Pairing a minibinder with an edge strand of a Streptomyces AAA family ATPase

An arginine on a loop near the target's C-terminus stood out at this site, offering a long, positively charged side chain beside an exposed β-strand. The target was an AAA family ATPase from Streptomyces, possibly one domain of it, and the binder had 89 residues.

Target sequence: MTLHILQGLPGAGKTALARKLIANAERPLRYVGLDGLRWMLDGQAPTAWWPDGFEESTTRAQAALVASLLDDGCDVLVDGTHVSPAQCAPLRTVVAGRRLEVVVHAVRTPVGACVARDAARPHRIGEACIRRLAAEWSAAERGGWRLTGAWLTALAEPPPWAREAA

Starting binder: MATFELEDDRLTITGDIEPDLFGNRFTVKFADNDEAEEFFEKLKEYEKMDATYDPDTNEVTVELSPDISGIISIRDRLDGNIKITIELE

A model of the two together, with the target as the first chain:
Amino acid sequence: MTLHILQGLPGAGKTALARKLIANAERPLRYVGLDGLRWMLDGQAPTAWWPDGFEESTTRAQAALVASLLDDGCDVLVDGTHVSPAQCAPLRTVVAGRRLEVVVHAVRTPVGACVARDAARPHRIGEACIRRLAAEWSAAERGGWRLTGAWLTALAEPPPWAREAA
Amino acid sequence: MATFELEDDRLTITGDIEPDLFGNRFTVKFADNDEAEEFFEKLKEYEKMDATYDPDTNEVTVELSPDISGIISIRDRLDGNIKITIELE
């Protein structure tokens, strides 16, 4: 069974790629999207503020759903930004001890194009957020992080730069 | 050992690939120098890919520009091989 992970900024085109991957899959590919989980867990339109820990709860729910689908023997496609080690950490616990192929699809769309596409959406993320995520992704990669199946299955050692910062 | 395919703007590399943990680099090991040289020469056509060829080891090291635009898919197979697909925009 295969776990597909999308990586990219809001507005990069990850959802369009997800649809293409699902349509072309030879086996059923179960979609797990973080935006869909936020709507499901919130139950209605977002308020002007979020309770503390809501993003952590959403990320745990995503991981639990992925684990459940993998336990059923499904191929799974996870749609999220996944632009830092912290954002991907819950998936490490999901893949631990499993015999599966991992495919990471990095959708590298220029930041300006991501901002423009986001602005055309009904529920936009906003330029400030997208540029902050782009800077975070860039910093993580300059620090030596790359999201791969190998990174996900590695023992939980912090990166060399993170150990020295502690 | 590695093989590669080129179709339009899609480059696919399968086999003996060592990703560099510190960046956008990976090293492709070929069975012979003719294959390694062919791959190296083809990469010169791509502005966003910088390549270094070691004829002593039949290895080509590829570094992707940080501003490369497109879709980069990396599959870690159960047999230990890696497949990289790069679709440029």

All structures and outcomes described here were computed for the modelled interface, and none was measured.

At the start, binder strand 70–77 ran antiparallel to the target's strand, with G70, I72, I74 and D76 making backbone hydrogen bonds to target R108, A106, V104 and V102. Between them, binder I71 packed on target L17, S73 hydrogen-bonded to H105, and R75 formed a salt bridge with E101. The loop arginine, target R146, took hydrogen bonds from binder G23 and N24.

Trial 1 made F22E/K29R/R77M, and predicted binding was improved. Binder F22 had packed on target G144, which the glutamate only grazed. M77 lay against target E101 as the arginine had, position 29 made no steady contact with either side chain, and binder L78 lost its backbone hydrogen bond to E101. These contacts did not explain the gain. All three mutations were carried forward as the best design so far.

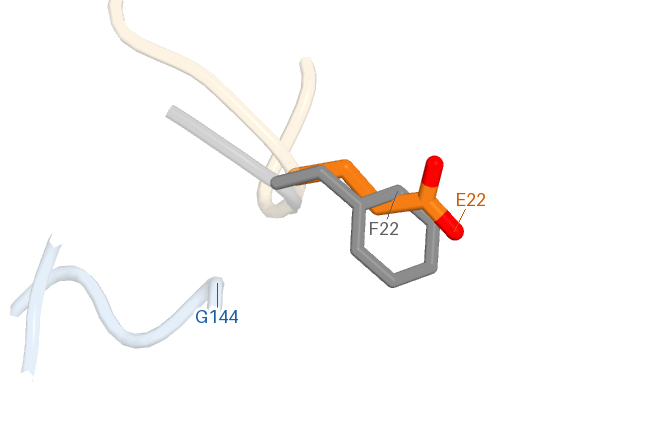
F22E near target G144, with the old side chain in gray, the new one in orange and the target's residues in blue. Each close-up shows one of several predicted models, with close polar atoms joined by dashes; the description keeps to bonds found in a majority of the models.

Trial 2, E22Y/S73F/M77Y, was strongly disfavored by the calculation and was dropped. The variant could not be placed reliably on the target. Binder S73 had both packed on and hydrogen-bonded to target H105, and phenylalanine is much larger and lacks the hydroxyl. It may have disrupted the middle of the paired strand, although either new tyrosine could also have been responsible.

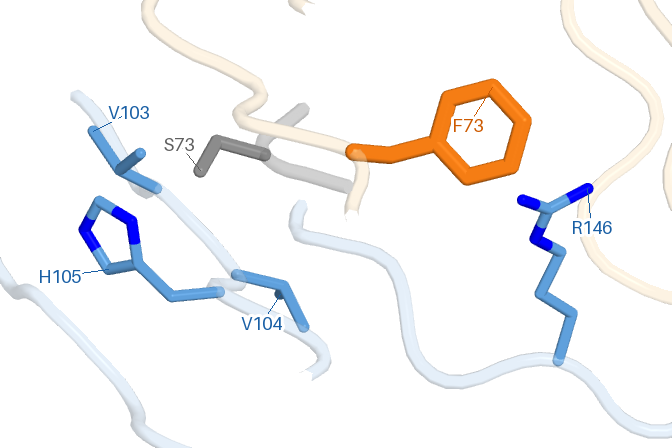
S73F laid onto the earlier design's pose, with target V103, V104, H105 and R146.

With R25L/I72V/R75Q in trial 3, predicted affinity decreased, and the mutations were not kept. Binder Q75 still packed on target V103, but a neutral hydrogen bond replaced the salt bridge to E101, a plausible source of the loss. V72 kept the backbone bond to target A106, and position 25 only brushed R146 before and after. Binder S69 also lost its hydrogen bond to the backbone of target R108.

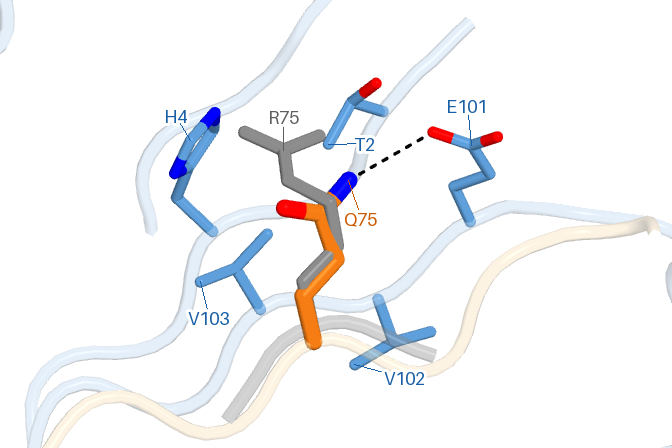
R75Q with target T2, H4, E101, V102 and V103.

In trial 4, R10W/G70K/I72T was predicted to be severely damaging and was set aside. No dependable binding pose emerged. Binder R10 had made no steady contact, whereas G70 and I72 had paired with target R108 and A106. Lysine at 70 would bring bulk and positive charge close to R108, and threonine would make position 72 smaller and more polar. Either might have unsettled that end of the strand.

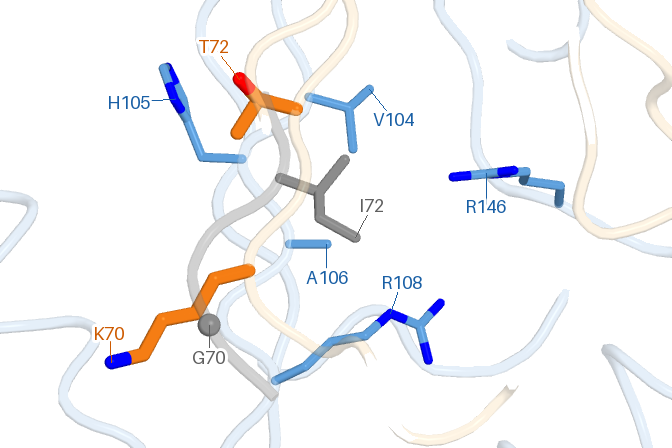
I72T and G70K laid onto the earlier design's pose, with target V104, H105, A106, R108 and R146.

Trial 5 introduced I71L/I74A/L78M. Predicted binding was greatly reduced, so the best design so far stood. The model gave no trustworthy placement from which to read new contacts. Previously, binder I71 had packed on target L17, I74 had paired with V104, and L78 had rested on R99, L100 and E101. Isoleucine's β-branched side chain favors an extended backbone, so removing two from the pairing strand may have weakened it.

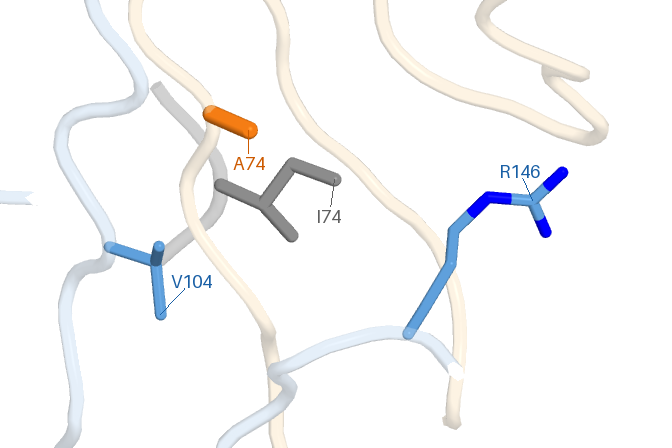
I74A with target V104 and R146.

The calculation heavily disfavored L64Q/R75Y/L78I in trial 6, and it was discarded. Its position on the target was too uncertain to interpret. Tyrosine could not reproduce the charge pairing of binder R75 with target E101, and isoleucine reshaped the neighboring contact at 78. Binder L64 had no steady target contact, but a polar replacement might have affected the binder's own packing.

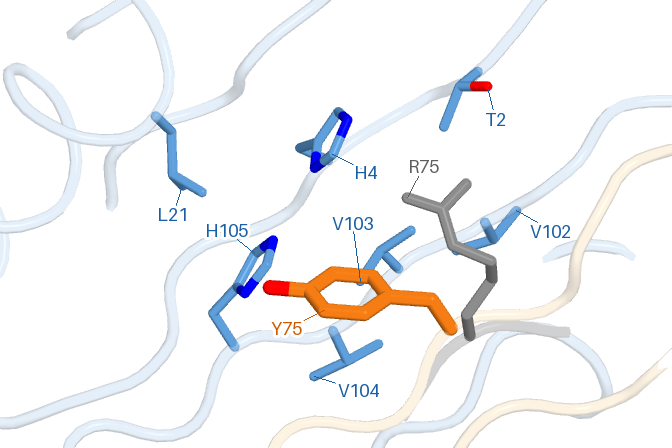
R75Y laid onto the earlier design's pose, with target residues T2, H4, L21, V102, V103, V104 and H105.

Trial 7 made L21I/N24L/R75F, which reduced predicted binding and was not carried forward. Binder F75 packed on target E101 and V103, but the salt bridge was gone, and M77 lost its contact with E101. Binder N24, by then only skimming target R146, became a leucine that packed on R108. Position 21 remained marginal to target G144 and W145. As with glutamine, the result suggested that contact at 75 could not substitute for charge.

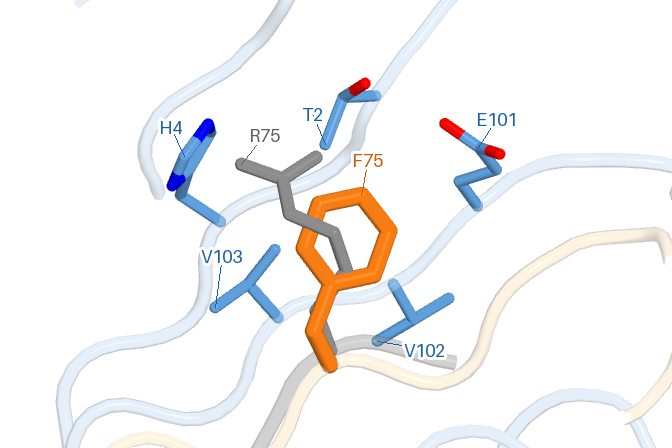
R75F with target T2, H4, E101, V102 and V103.

Predicted affinity decreased sharply with I71Y/I72V/R75A in trial 8, which was also left behind. The binder took a different pose, with V72 pairing with target R108 instead of A106 and adding a backbone hydrogen bond to T109. Binder Y71 packed on target A16 as well as L17, while A75 lay against H105, having left E101 and V103. The strand had slipped by about two residues, perhaps because the salt bridge no longer fixed its register or because the tyrosine needed more room.

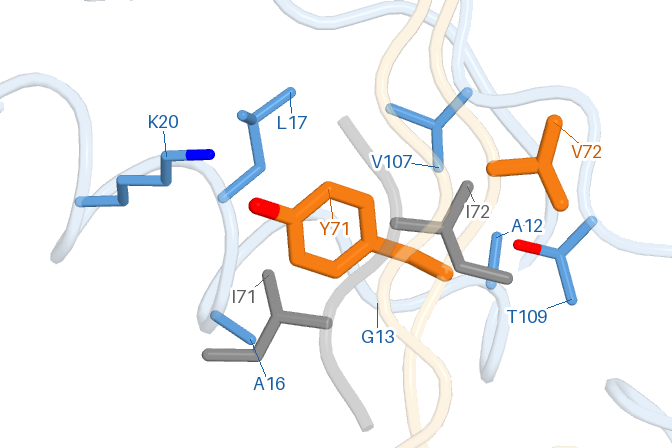
I71Y and I72V, with the old binder laid onto the new pose and target A12, G13, A16, L17, K20, V107 and T109 drawn.

Trial 9, I68V/G70A/D76Y, was predicted to be advantageous and became the best design so far. Binder D76 had packed on target G149 and hydrogen-bonded to its backbone. Tyrosine gave up that bond but kept the strand pairing with V102 and packed on V102, T148 and G149. A broad aromatic ring plausibly covered this patch better than a short carboxylate. A70 preserved the backbone bond to target R108, and V68 stayed peripheral.

Contacts also changed away from these mutations. Binder D20 gained a salt bridge with target R146, and binder L21 gained packing on R108 and a backbone hydrogen bond to R146, while S69 lost its bond to R108. The improvement could have come from this rearrangement, from the tyrosine, or from both.

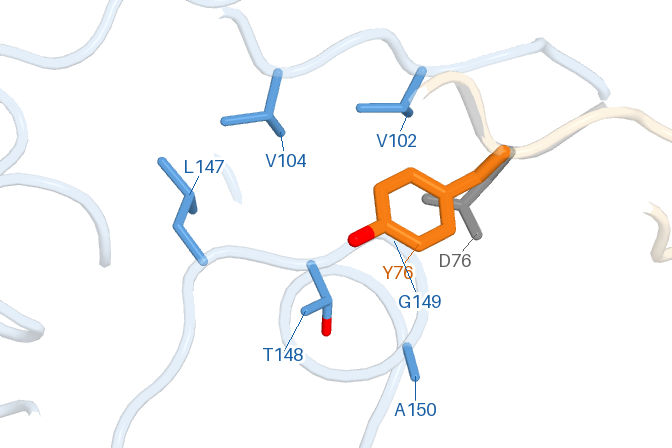
D76Y with target V102, V104, L147, T148, G149 and A150.

In trial 10, D8P/D16P/S69A left predicted binding essentially unchanged and was not adopted. Both prolines fell in binder loops with no steady target contact. Position 69 only grazed target R108, T109 and P110 as either serine or alanine, so the hydroxyl apparently had little to do. Binder L78 lost its packing on target E101 without an evident cost.

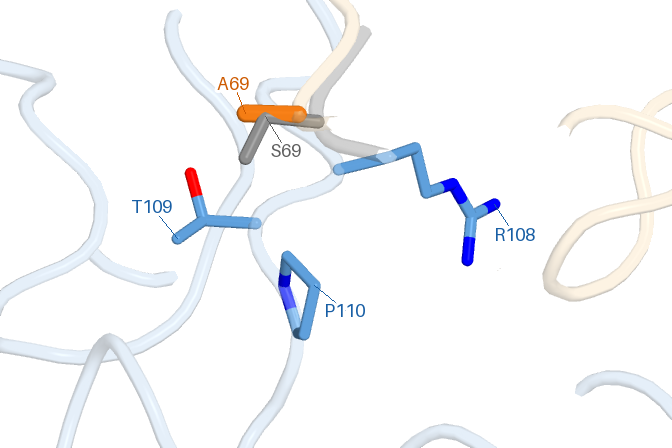
S69A with target R108, T109 and P110.

D16P/S69A/E89Q, in trial 11, was predicted to be tolerated, with no clear gain to carry forward. Binder positions 16 and 89 had no lasting contact with the target, so neutralizing them removed no interface salt bridge. A69 made the same faint contacts as the serine.

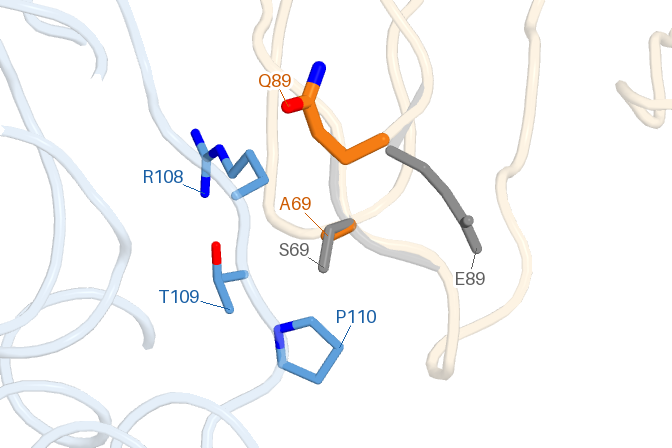
S69A and E89Q, with target R108, T109 and P110.

Trial 12 made E38A/E45D/S69A, and predicted affinity stayed about level, leaving the best design so far in place. Positions 38 and 45 lay on the binder's first helix and did not engage the target before or after. A69 again sat at the rim, consistent with little preference between alanine and serine there.

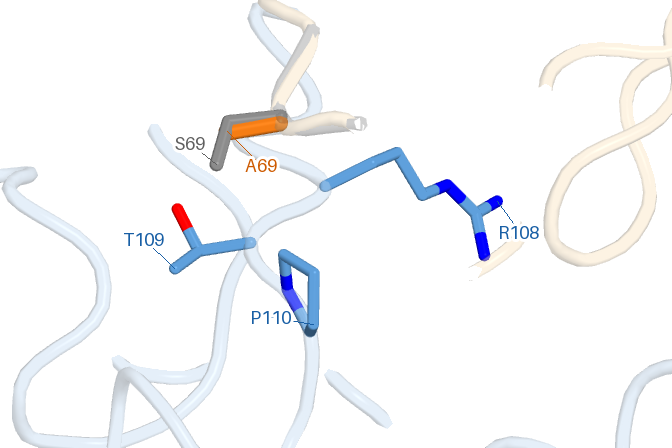
S69A beside target R108, T109 and P110.

Trial 13, E22N/I72E/M77N, brought a large decrease in predicted affinity and was dropped. In the best design so far, binder E22 packed on target E141 and formed a salt bridge with R146, whereas asparagine hardly reached R146. The binder also lost the D20 salt bridge to R146, the L21 packing on R108 and the G23 backbone bond to E141. N77 still packed on target E101, and E72 kept its strand pairing while adding packing and a salt bridge with R108. That new charge pair apparently could not offset the loosening of binder residues 20–23.

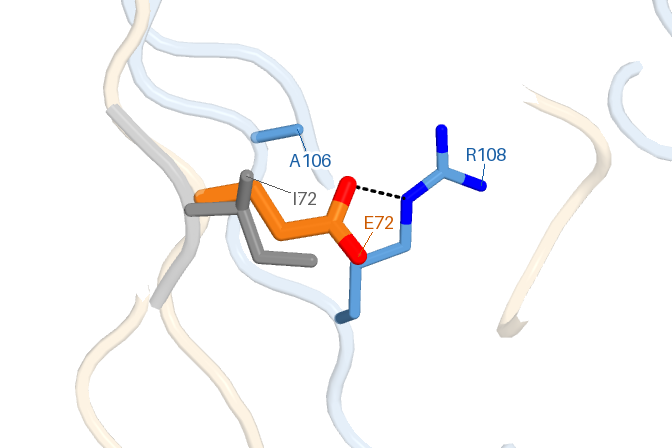
I72E with target A106 and R108.

For E22D/V68E/I74Q in trial 14, predicted binding was much reduced, and the variant was not retained. Binder D22 packed on target R146 and kept the salt bridge, but its shorter side chain put negative charge close to target E141, where repulsion was likely. Q74 maintained the backbone bond to target V104, though glutamine is more polar than isoleucine and favors a strand less. Position 68 remained peripheral, and binder L78 lost its packing on E101.

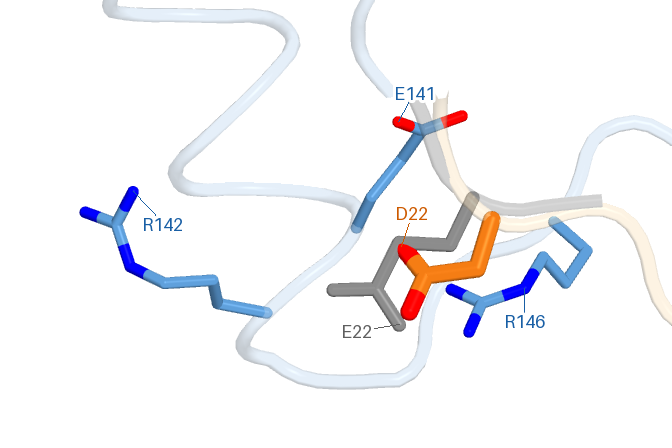
E22D with target E141, R142 and R146.

Trial 15, L21A/S69N/I74T, was disfavored by the calculation and was not kept. Binder A21 retained the backbone hydrogen bond to target R146 but lost leucine's packing on R108, whose long aliphatic stem can accommodate a hydrophobic neighbor. N69 made only glancing contacts, now including target R117. T74 still paired with target V104 and remained β-branched, so any cost there may have reflected its smaller size or greater polarity.

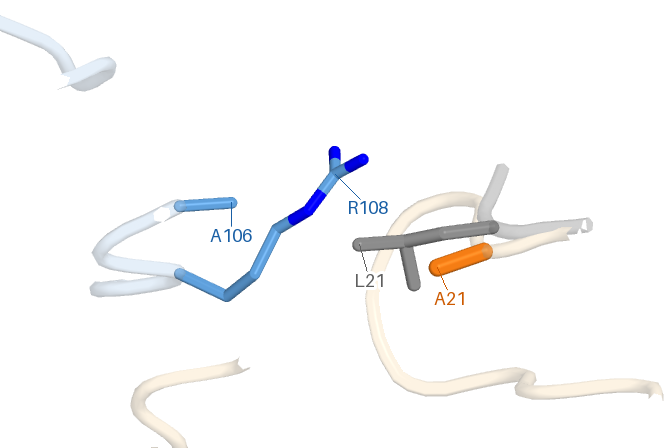
L21A with target A106 and R108.

The best design overall came from trial 9 and carried F22E/K29R/I68V/G70A/D76Y/R77M. Its interface was modelled with confidence, and its predicted binding was greatly improved over the start.

Final binder: MATFELEDDRLTITGDIEPDLEGNRFTVRFADNDEAEEFFEKLKEYEKMDATYDPDTNEVTVELSPDVSAIISIRYMLDGNIKITIELE

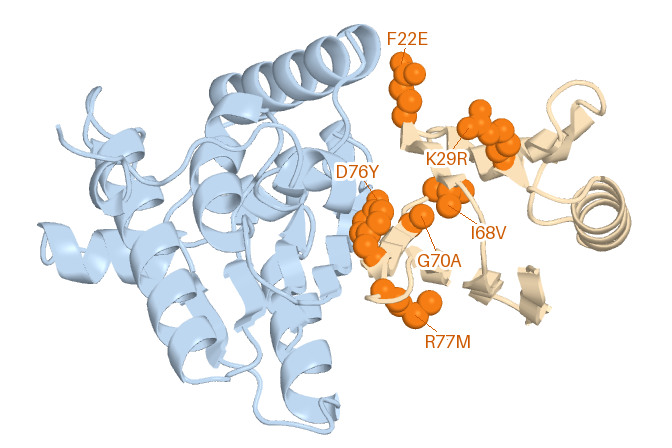
The whole final complex, with the target in pale blue, the binder in pale orange and the side chains that differ from the start as orange spheres.

The predictions favored a binder strand held in register with target V102, V104, A106 and R108 through binder positions 76, 74, 72 and 70. Because mutations always came in groups, the side-chain preferences remained inferences. They pointed to a small residue at 70, isoleucines at 71, 72 and 74, serine at 73 against target H105, arginine at 75 for E101, and tyrosine at 76 over V102, T148 and G149. Binder M77 and L78 covered the end near target R99 to E101. In the second patch, the predictions favored binder D20 and E22 paired with target R146, and leucine at 21 against R108.

The changes to avoid, as judged by the disfavored variants, were removing the charge at 75, putting small or polar residues at 72 or 74, adding bulk at 70, 71 or 73, and shortening the side chains at 21 or 22. Alanine at 69 and the substitutions tried at 8, 16, 38, 45 and 89 were predicted to be tolerated but offered no clear gain.